Researcher: The target is a polyketide cyclase from Halodesulfurarchaeum: MATVTATRTIAASPDAVRSLIHADVPAFIRASGFDAVTVEGEAYTVSRTIGVATLELTLTRIESEHVLEFEQTEGIFEDMWTCYRVQSAPEGAELVATTEFTLGGVLGPVLDNSLIKTQRTGEFTDQFDYVERELT

The starting design is a 76-residue minibinder: DEDDEWFNEMMEQLMELLAKVAKSLSDDDDDDDDERRSLIAKLRIIISKLNRRPFSKEQREAIQALLYVFMALERQ

Computed backbone of the complex, before any changes:
């Protein structure tokens, strides 16, 4: 099991950050690096096309006291959970993303988790960039 | 089975290329972006061949994991 946490200070109020993300959750999820998001109930299926091949994951939103919380219900991880929370900061708001995951399948034992941790961090950075662009 | 042998051979090729790209990233050679790009282009071609065949559920899951690793390598 691996854990990644990323944090960004946003020059906007915590309520503004929360409202932005809630106003268009699919856009927030897509900002992590996918081409498309399809919503069915609480399930968000993300996809990205690489040549003629398409990567897909299904993220199911779960009830949360935080901004957004989901788990993978279909995809490449054996287990994956992600949570976004926001808290006050002197300059505005602190947006925090945390994920825990286990790689499964034939590639899990062969691949170094450091590459996937870096990818997860980059996904969060792109989402934080999206929030900053929209609010500042 | 012949289909399983073909899949295993293709996976070996992909893993070998992944190892070369990972080594290229770790060698800290600032001027070797063209070689890295060439290796990533080879990965893309091999990935496209994997998606043109009927595969088992387990094989499709392995392909999905490779696509995510490829995404991760492109970000670097």
């Amino acid at each position: 099991m691996a854990t990644v946490t990323a944090t960004r200070t946003i020059a906007a109020s915590p309520d503004a950050v929360r409202s932005l993300i809630h106003a268009d959750v699919p856009a927030f999820i897509r900002a992590s690096g996918f081409d498309a998001v399809t919503v069915e109930g609480e399930a968000y299926t993300v996809s990205r096309t690489i040549g003629v091949a398409t990567l897909e994951l299904t993220l199911t939103r779960i009830e949360s006291e935080h901004v957004l919380e989901f788990e993978q219900t279909e995809g490449i991880f054996e287990d994956m959970w992600t949570c976004y929370r926001v808290q006050s900061a002197p300059e505005g708001a602190e947006l925090v993303a945390t994920t825990e995951f286990t790689l499964g399948g034939v590639l899990g034992p062969v691949l170094d988790n450091s590459l996937i941790k870096t990818q997860r961090t980059g996904e969060f950075t792109d989402q934080f960039d999206y929030v900053e662009r929209e609010l500042t | 089975d012949e289909d399983d042998e073909w899949f295993n051979e293709m996976m070996e090729q992909l893993m070998e290329l992944l190892a070369k790209v990972a080594k290229s990233l770790s060698d800290d050679d600032d001027d070797d972006d063209d070689e890295r790009r060439s290796l990533i282009a080879k990965l893309r071609i091999i990935i496209s061949k994997l998606n043109r065949r009927p595969f088992s559920k387990e094989q499709r899951e392995a392909i999905q994991a490779l696509l995510y690793v490829f995404m991760a390598l492109e970000r670097q």

How does it sit?

Modeller: All structures and effects on binding here are computer predictions, with no experiment behind them. Helix 3 makes most of the contact. Its L67 lies against target I50 and A53 to L55, while Y68 nestles among target L55, I76, F77, I116 and Q119 and hydrogen-bonds to E123. Binder E74 and R75 form salt bridges with target R48 and D126, respectively.

Researcher: What does N51D+Y68T+R75L do?

Modeller: It ranks far worse than the start, our reference, and cannot be placed reliably on the target. Threonine lacks the ring of Y68, leucine cannot form the salt bridge of R75, and D51 adds charge where asparagine grazed target V52. Any of these could be responsible.

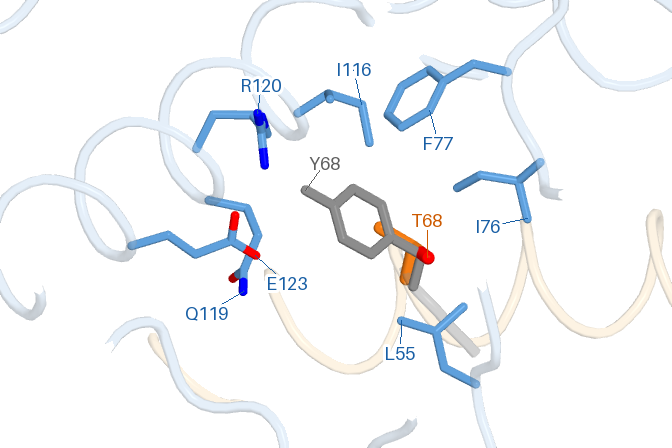
Y68T among target L55, I76, F77 and E123, with the old side chain gray, the new one orange and target residues blue. In every panel, a dashed line is a polar contact in that particular model; only those that persist from model to model count as bonds in the text.

Researcher: And E61L?

Modeller: Computed binding is about level. The glutamate in helix 3 had no stable partner, and leucine reaches target G75. Other contacts shift both ways, with binder Q64 losing its hydrogen bond to target T54, so gains and losses may cancel.

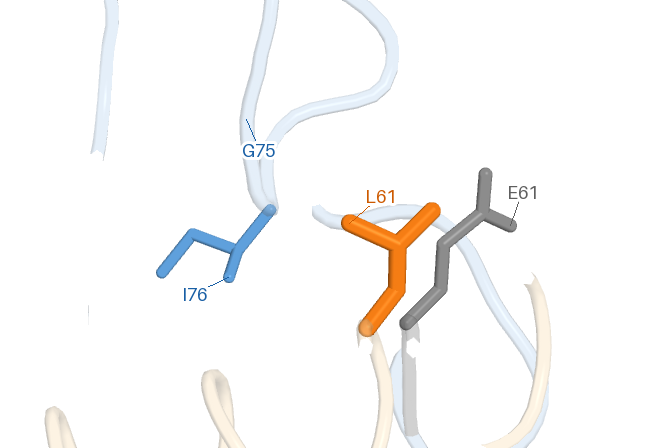
E61L beside target G75 and I76.

Researcher: What about L73I?

Modeller: The ranking hardly moves. Leucine rests against target L115 and isoleucine only brushes it, which suggests that a close fit here matters little.

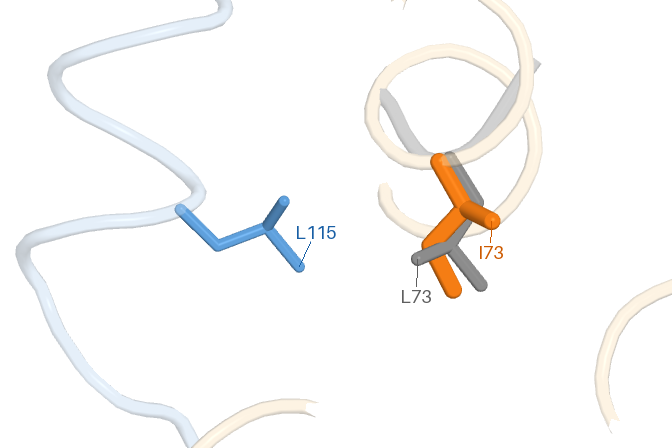
L73I beside target L115.

Researcher: How does V69I fare?

Modeller: It ties with the reference. Valine skims target L111, L115 and I116, and the larger isoleucine meets L111 more firmly, with no apparent benefit.

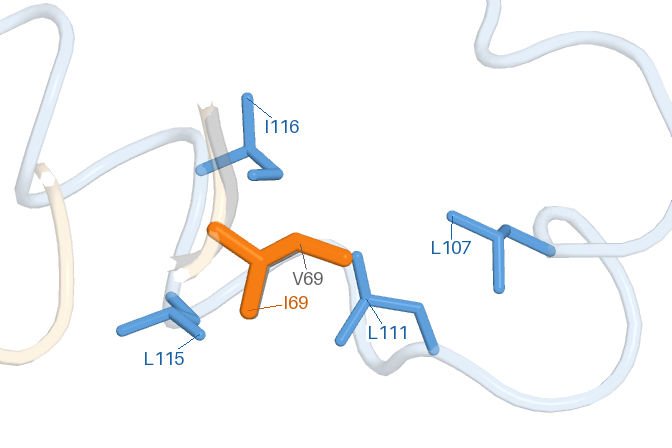
V69I near target L111, L115 and I116.

Researcher: And S48N+N51A+E61L?

Modeller: This design ranks better and becomes the reference. In helix 2, S48 and N51 only grazed target V52. Now N48 hydrogen-bonds to the backbone of V52, and A51 fits against target V52 and A53. On helix 3, L61 covers target G75 and I76. Since E61L alone was neutral, the helix 2 mutations probably contribute, though their shares are unknown.

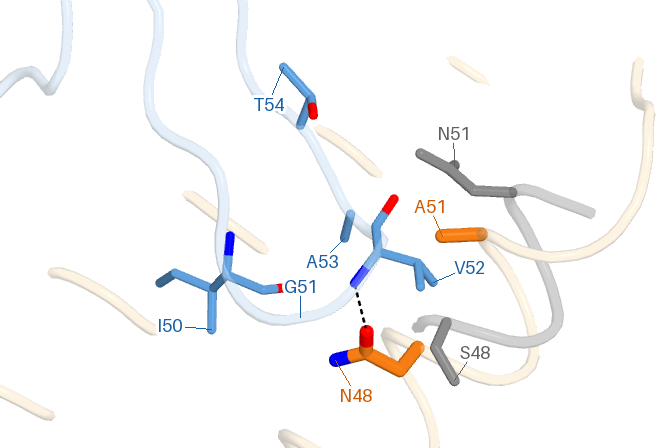
S48N and N51A along target I50 to T54.

Researcher: What comes of M11I+N48M+R75H?

Modeller: The score is much the same, so the reference stays. Binder I11 touches target L107 as methionine did. M48 trades a backbone hydrogen bond for contact along target I50 to A53. H75 gives up the arginine's hydrogen bonds and its salt bridge to target D126. Those bonds may be dispensable, or another mutation may offset their loss.

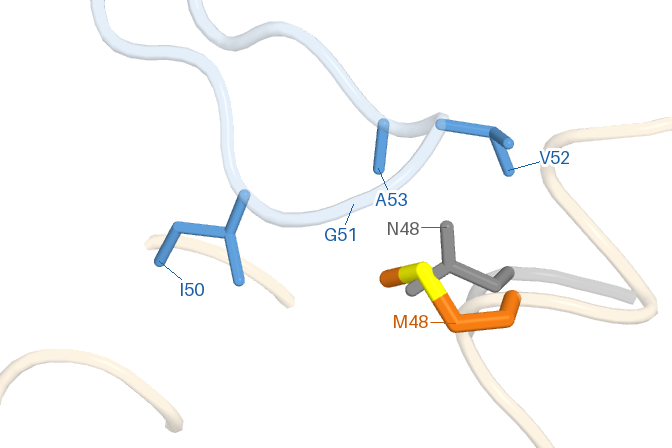
N48M beside target I50, G51, V52 and A53.

Researcher: What about F70Y?

Modeller: Computed binding goes up, making this the new reference. Both rings lie against target I50. Tyrosine adds a hydroxyl but shows no new hydrogen bond to the target, so the contacts leave the gain unexplained.

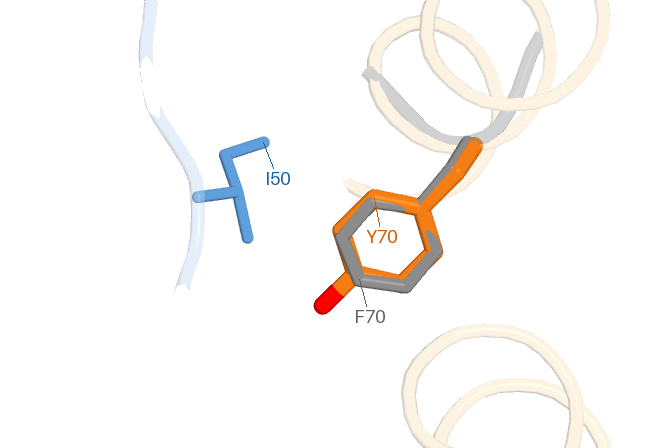
F70Y next to target I50.

Researcher: And I47M?

Modeller: It is inferior by the score. Isoleucine in helix 2 only grazed target A53, while methionine presses against both I50 and A53. However, binder N48 loses a hydrogen bond to target I50, and binder R52 and L61 lose contact with target V52 and I76, respectively. The longer side chain may nudge the binder out of position.

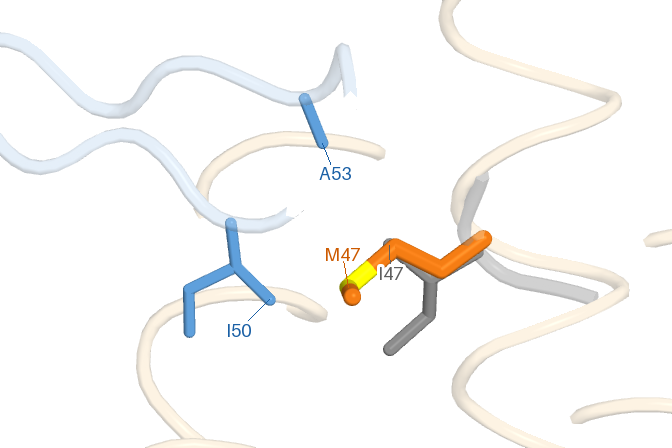
I47M near target I50 and A53.

Researcher: How does A51L do?

Modeller: It ranks far worse. Leucine touches target V52 and A53 just as alanine did, but binder N48 loses its hydrogen bonds to the backbone of target I50 and V52, and binder R44 leaves I50. The extra bulk probably holds helix 2 too far from that backbone.

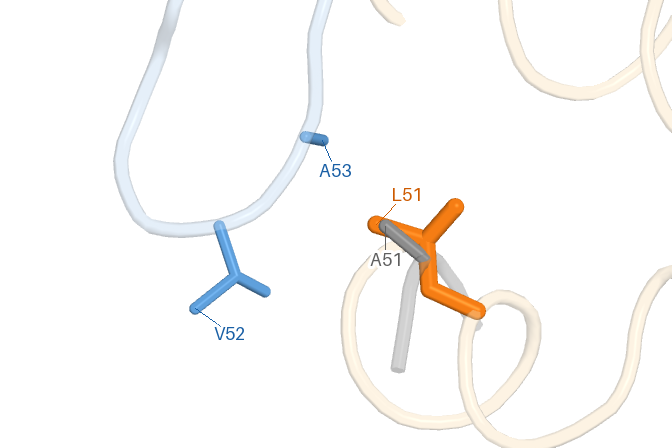
A51L beside target V52 and A53.

Researcher: What happens with R52I+E58G+L73F?

Modeller: Computed binding goes down. The partners are unchanged: binder I52 meets target V52, G58 skims target V106, and F73 meets target L115. Elsewhere, some contacts appear, while binder M11 and A62 lose target L107. Glycine may loosen helix 3, but no single mutation can be blamed.

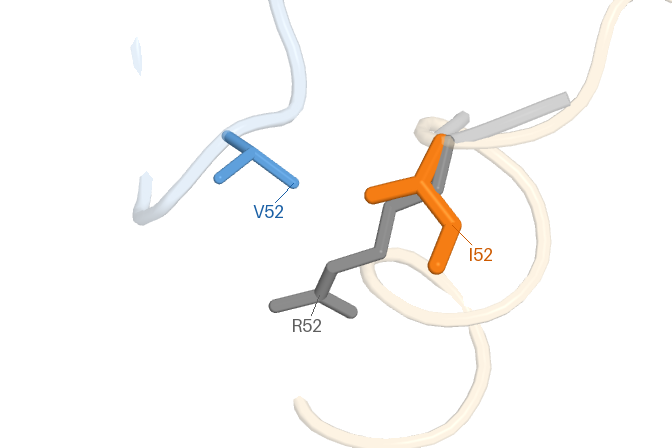
R52I next to target V52.

Researcher: And R52T?

Modeller: It draws level with the reference. The shorter threonine scarcely reaches target V52, where arginine made firm contact, so neither that contact nor the positive charge seems essential.

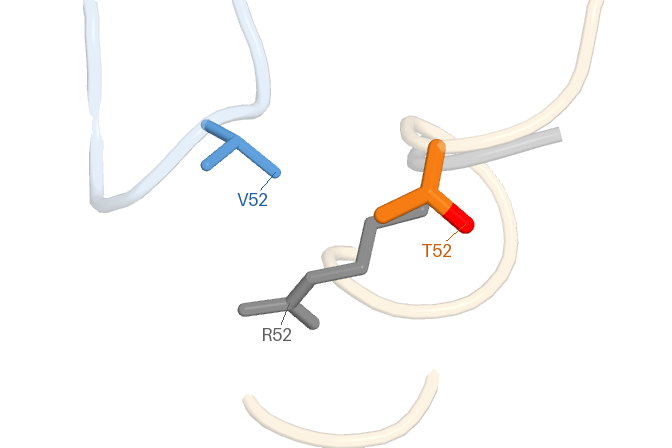
R52T next to target V52.

Researcher: What about Q64E+V69I+A72Q?

Modeller: That design ranks worse. Binder E64 keeps the glutamine's contact with target L55 and its hydrogen bond to the backbone of E56, but brings negative charge near that acidic residue. I69 extends from target L111 to L115 and I116, and Q72 swaps target L115 for T118. Binder L61 also loses target G75 and I76. V69I was neutral on the starting design, so repulsion at 64 or crowding at 72 seems more likely.

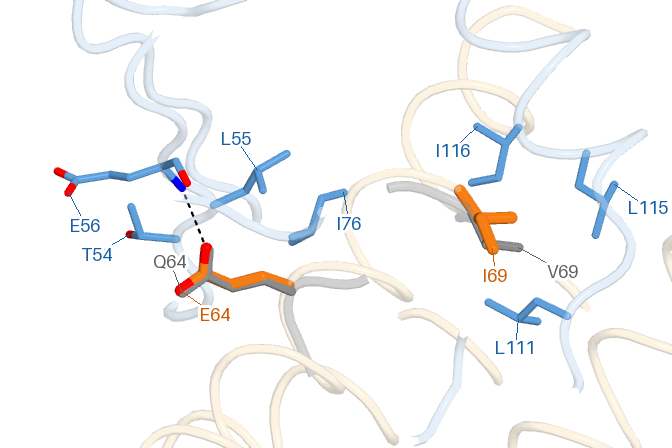
Q64E and V69I with target L55, E56, L111, L115 and I116.

Researcher: How does L67D compare?

Modeller: By the score, it is inferior. Aspartate gains a salt bridge with target R48 and still touches L55, but abandons the leucine's contacts with I50, A53 and T54. The ion pair apparently cannot repay the cost of putting charge on this mostly hydrophobic patch.

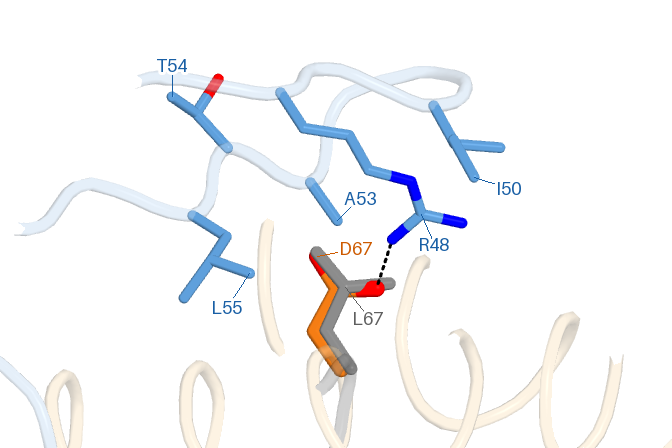
L67D among target R48, I50, A53, T54 and L55.

Researcher: And L61A+Q64L+Y68F?

Modeller: Computed binding falls. Binder A61 loses target G75 and barely reaches I76. L64 stays against target L55 but cannot hydrogen-bond to the backbone of E56. F68 fills the tyrosine's site but lacks the hydroxyl that bonded to target E123. The lost hydrogen bonds and the smaller side chain at 61 could each contribute.

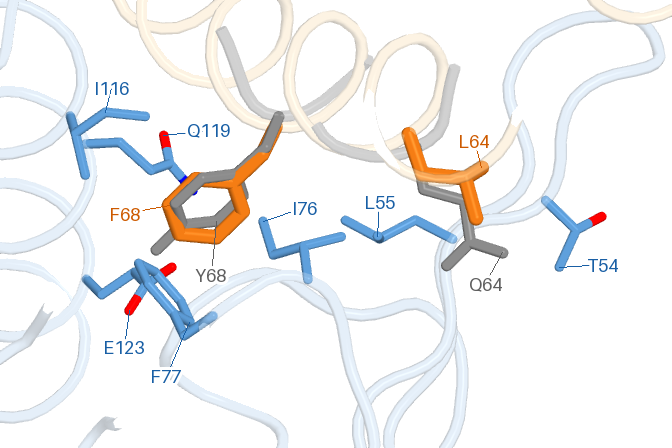
Y68F and Q64L with target L55, I76, F77 and E123.

Researcher: What does M11I do alone?

Modeller: It is superior by the score and becomes the reference. In helix 1, isoleucine meets target L107 just as methionine did. Binder V69 gains target L115 while binder A65 loses target I76, so the contacts offer no clear reason. In hindsight, this gain may have masked a cost of N48M or R75H.

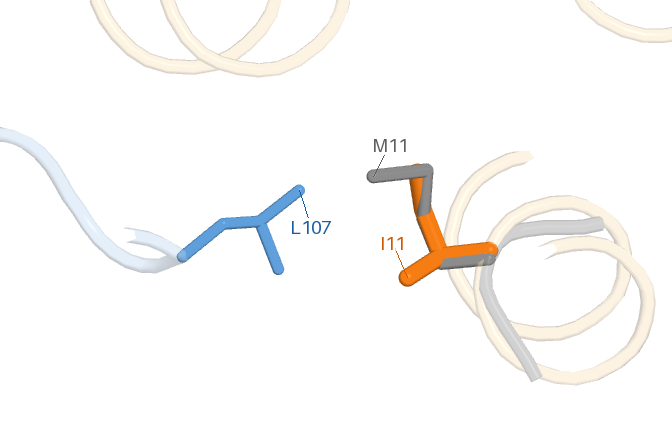
M11I beside target L107.

Researcher: And R44K+Q64N+L66R?

Modeller: It ranks far worse. Binder K44 loses the arginine's contact with target I50, and the shorter N64 touches target L55 without bonding to E56. R66 gains a hydrogen bond to the backbone of target V106, but replaces a leucine with a charged group beside hydrophobic L107. Binder N48 also loses backbone hydrogen bonds. The damage may come from several places.

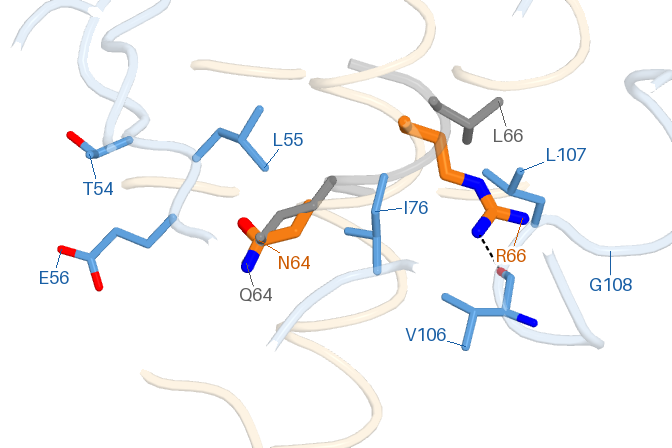
Q64N and L66R with target L55, E56, V106 and L107.

Researcher: Which design is best overall?

Modeller: The one carrying M11I+S48N+N51A+E61L+F70Y ranks far better than the start, with a confidently predicted interface. Its sequence is: DEDDEWFNEMIEQLMELLAKVAKSLSDDDDDDDDERRSLIAKLRIIINKLARRPFSKEQRLAIQALLYVYMALERQ

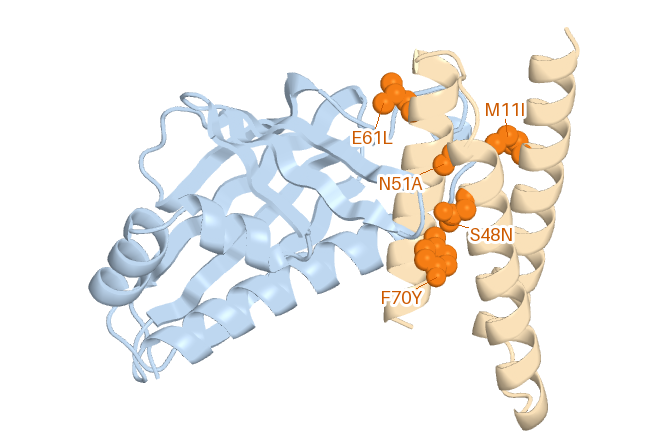
The final complex, with the target pale blue, the binder pale orange and side chains that differ from the start as orange spheres.

Researcher: What does this target want from a binder?

Modeller: The predictions favor a hydrophobic face on helix 3, with L67 and Y70 against target I50, Y68 between target L55, I76 and F77, and L61 over target G75 and I76. Binder I11 and L66 cover target L107.

Polar groups appear useful where they find partners: binder N48 and Q64 with the target backbone, and the Y68 hydroxyl with target E123. Binder K57, E74 and R75 pair with target E74, R48 and D126, respectively. Evidence for these polar contacts is less direct, because none was changed alone.

On helix 2, the predictions favor small alanine at 51, close against target V52 and A53. Threonine at 52 and isoleucine at 69 or 73 are tolerated. Avoid leucine at 51, methionine at 47 and aspartate at 67, and be wary of replacing Q64 or Y68, since every design that did so ranks worse.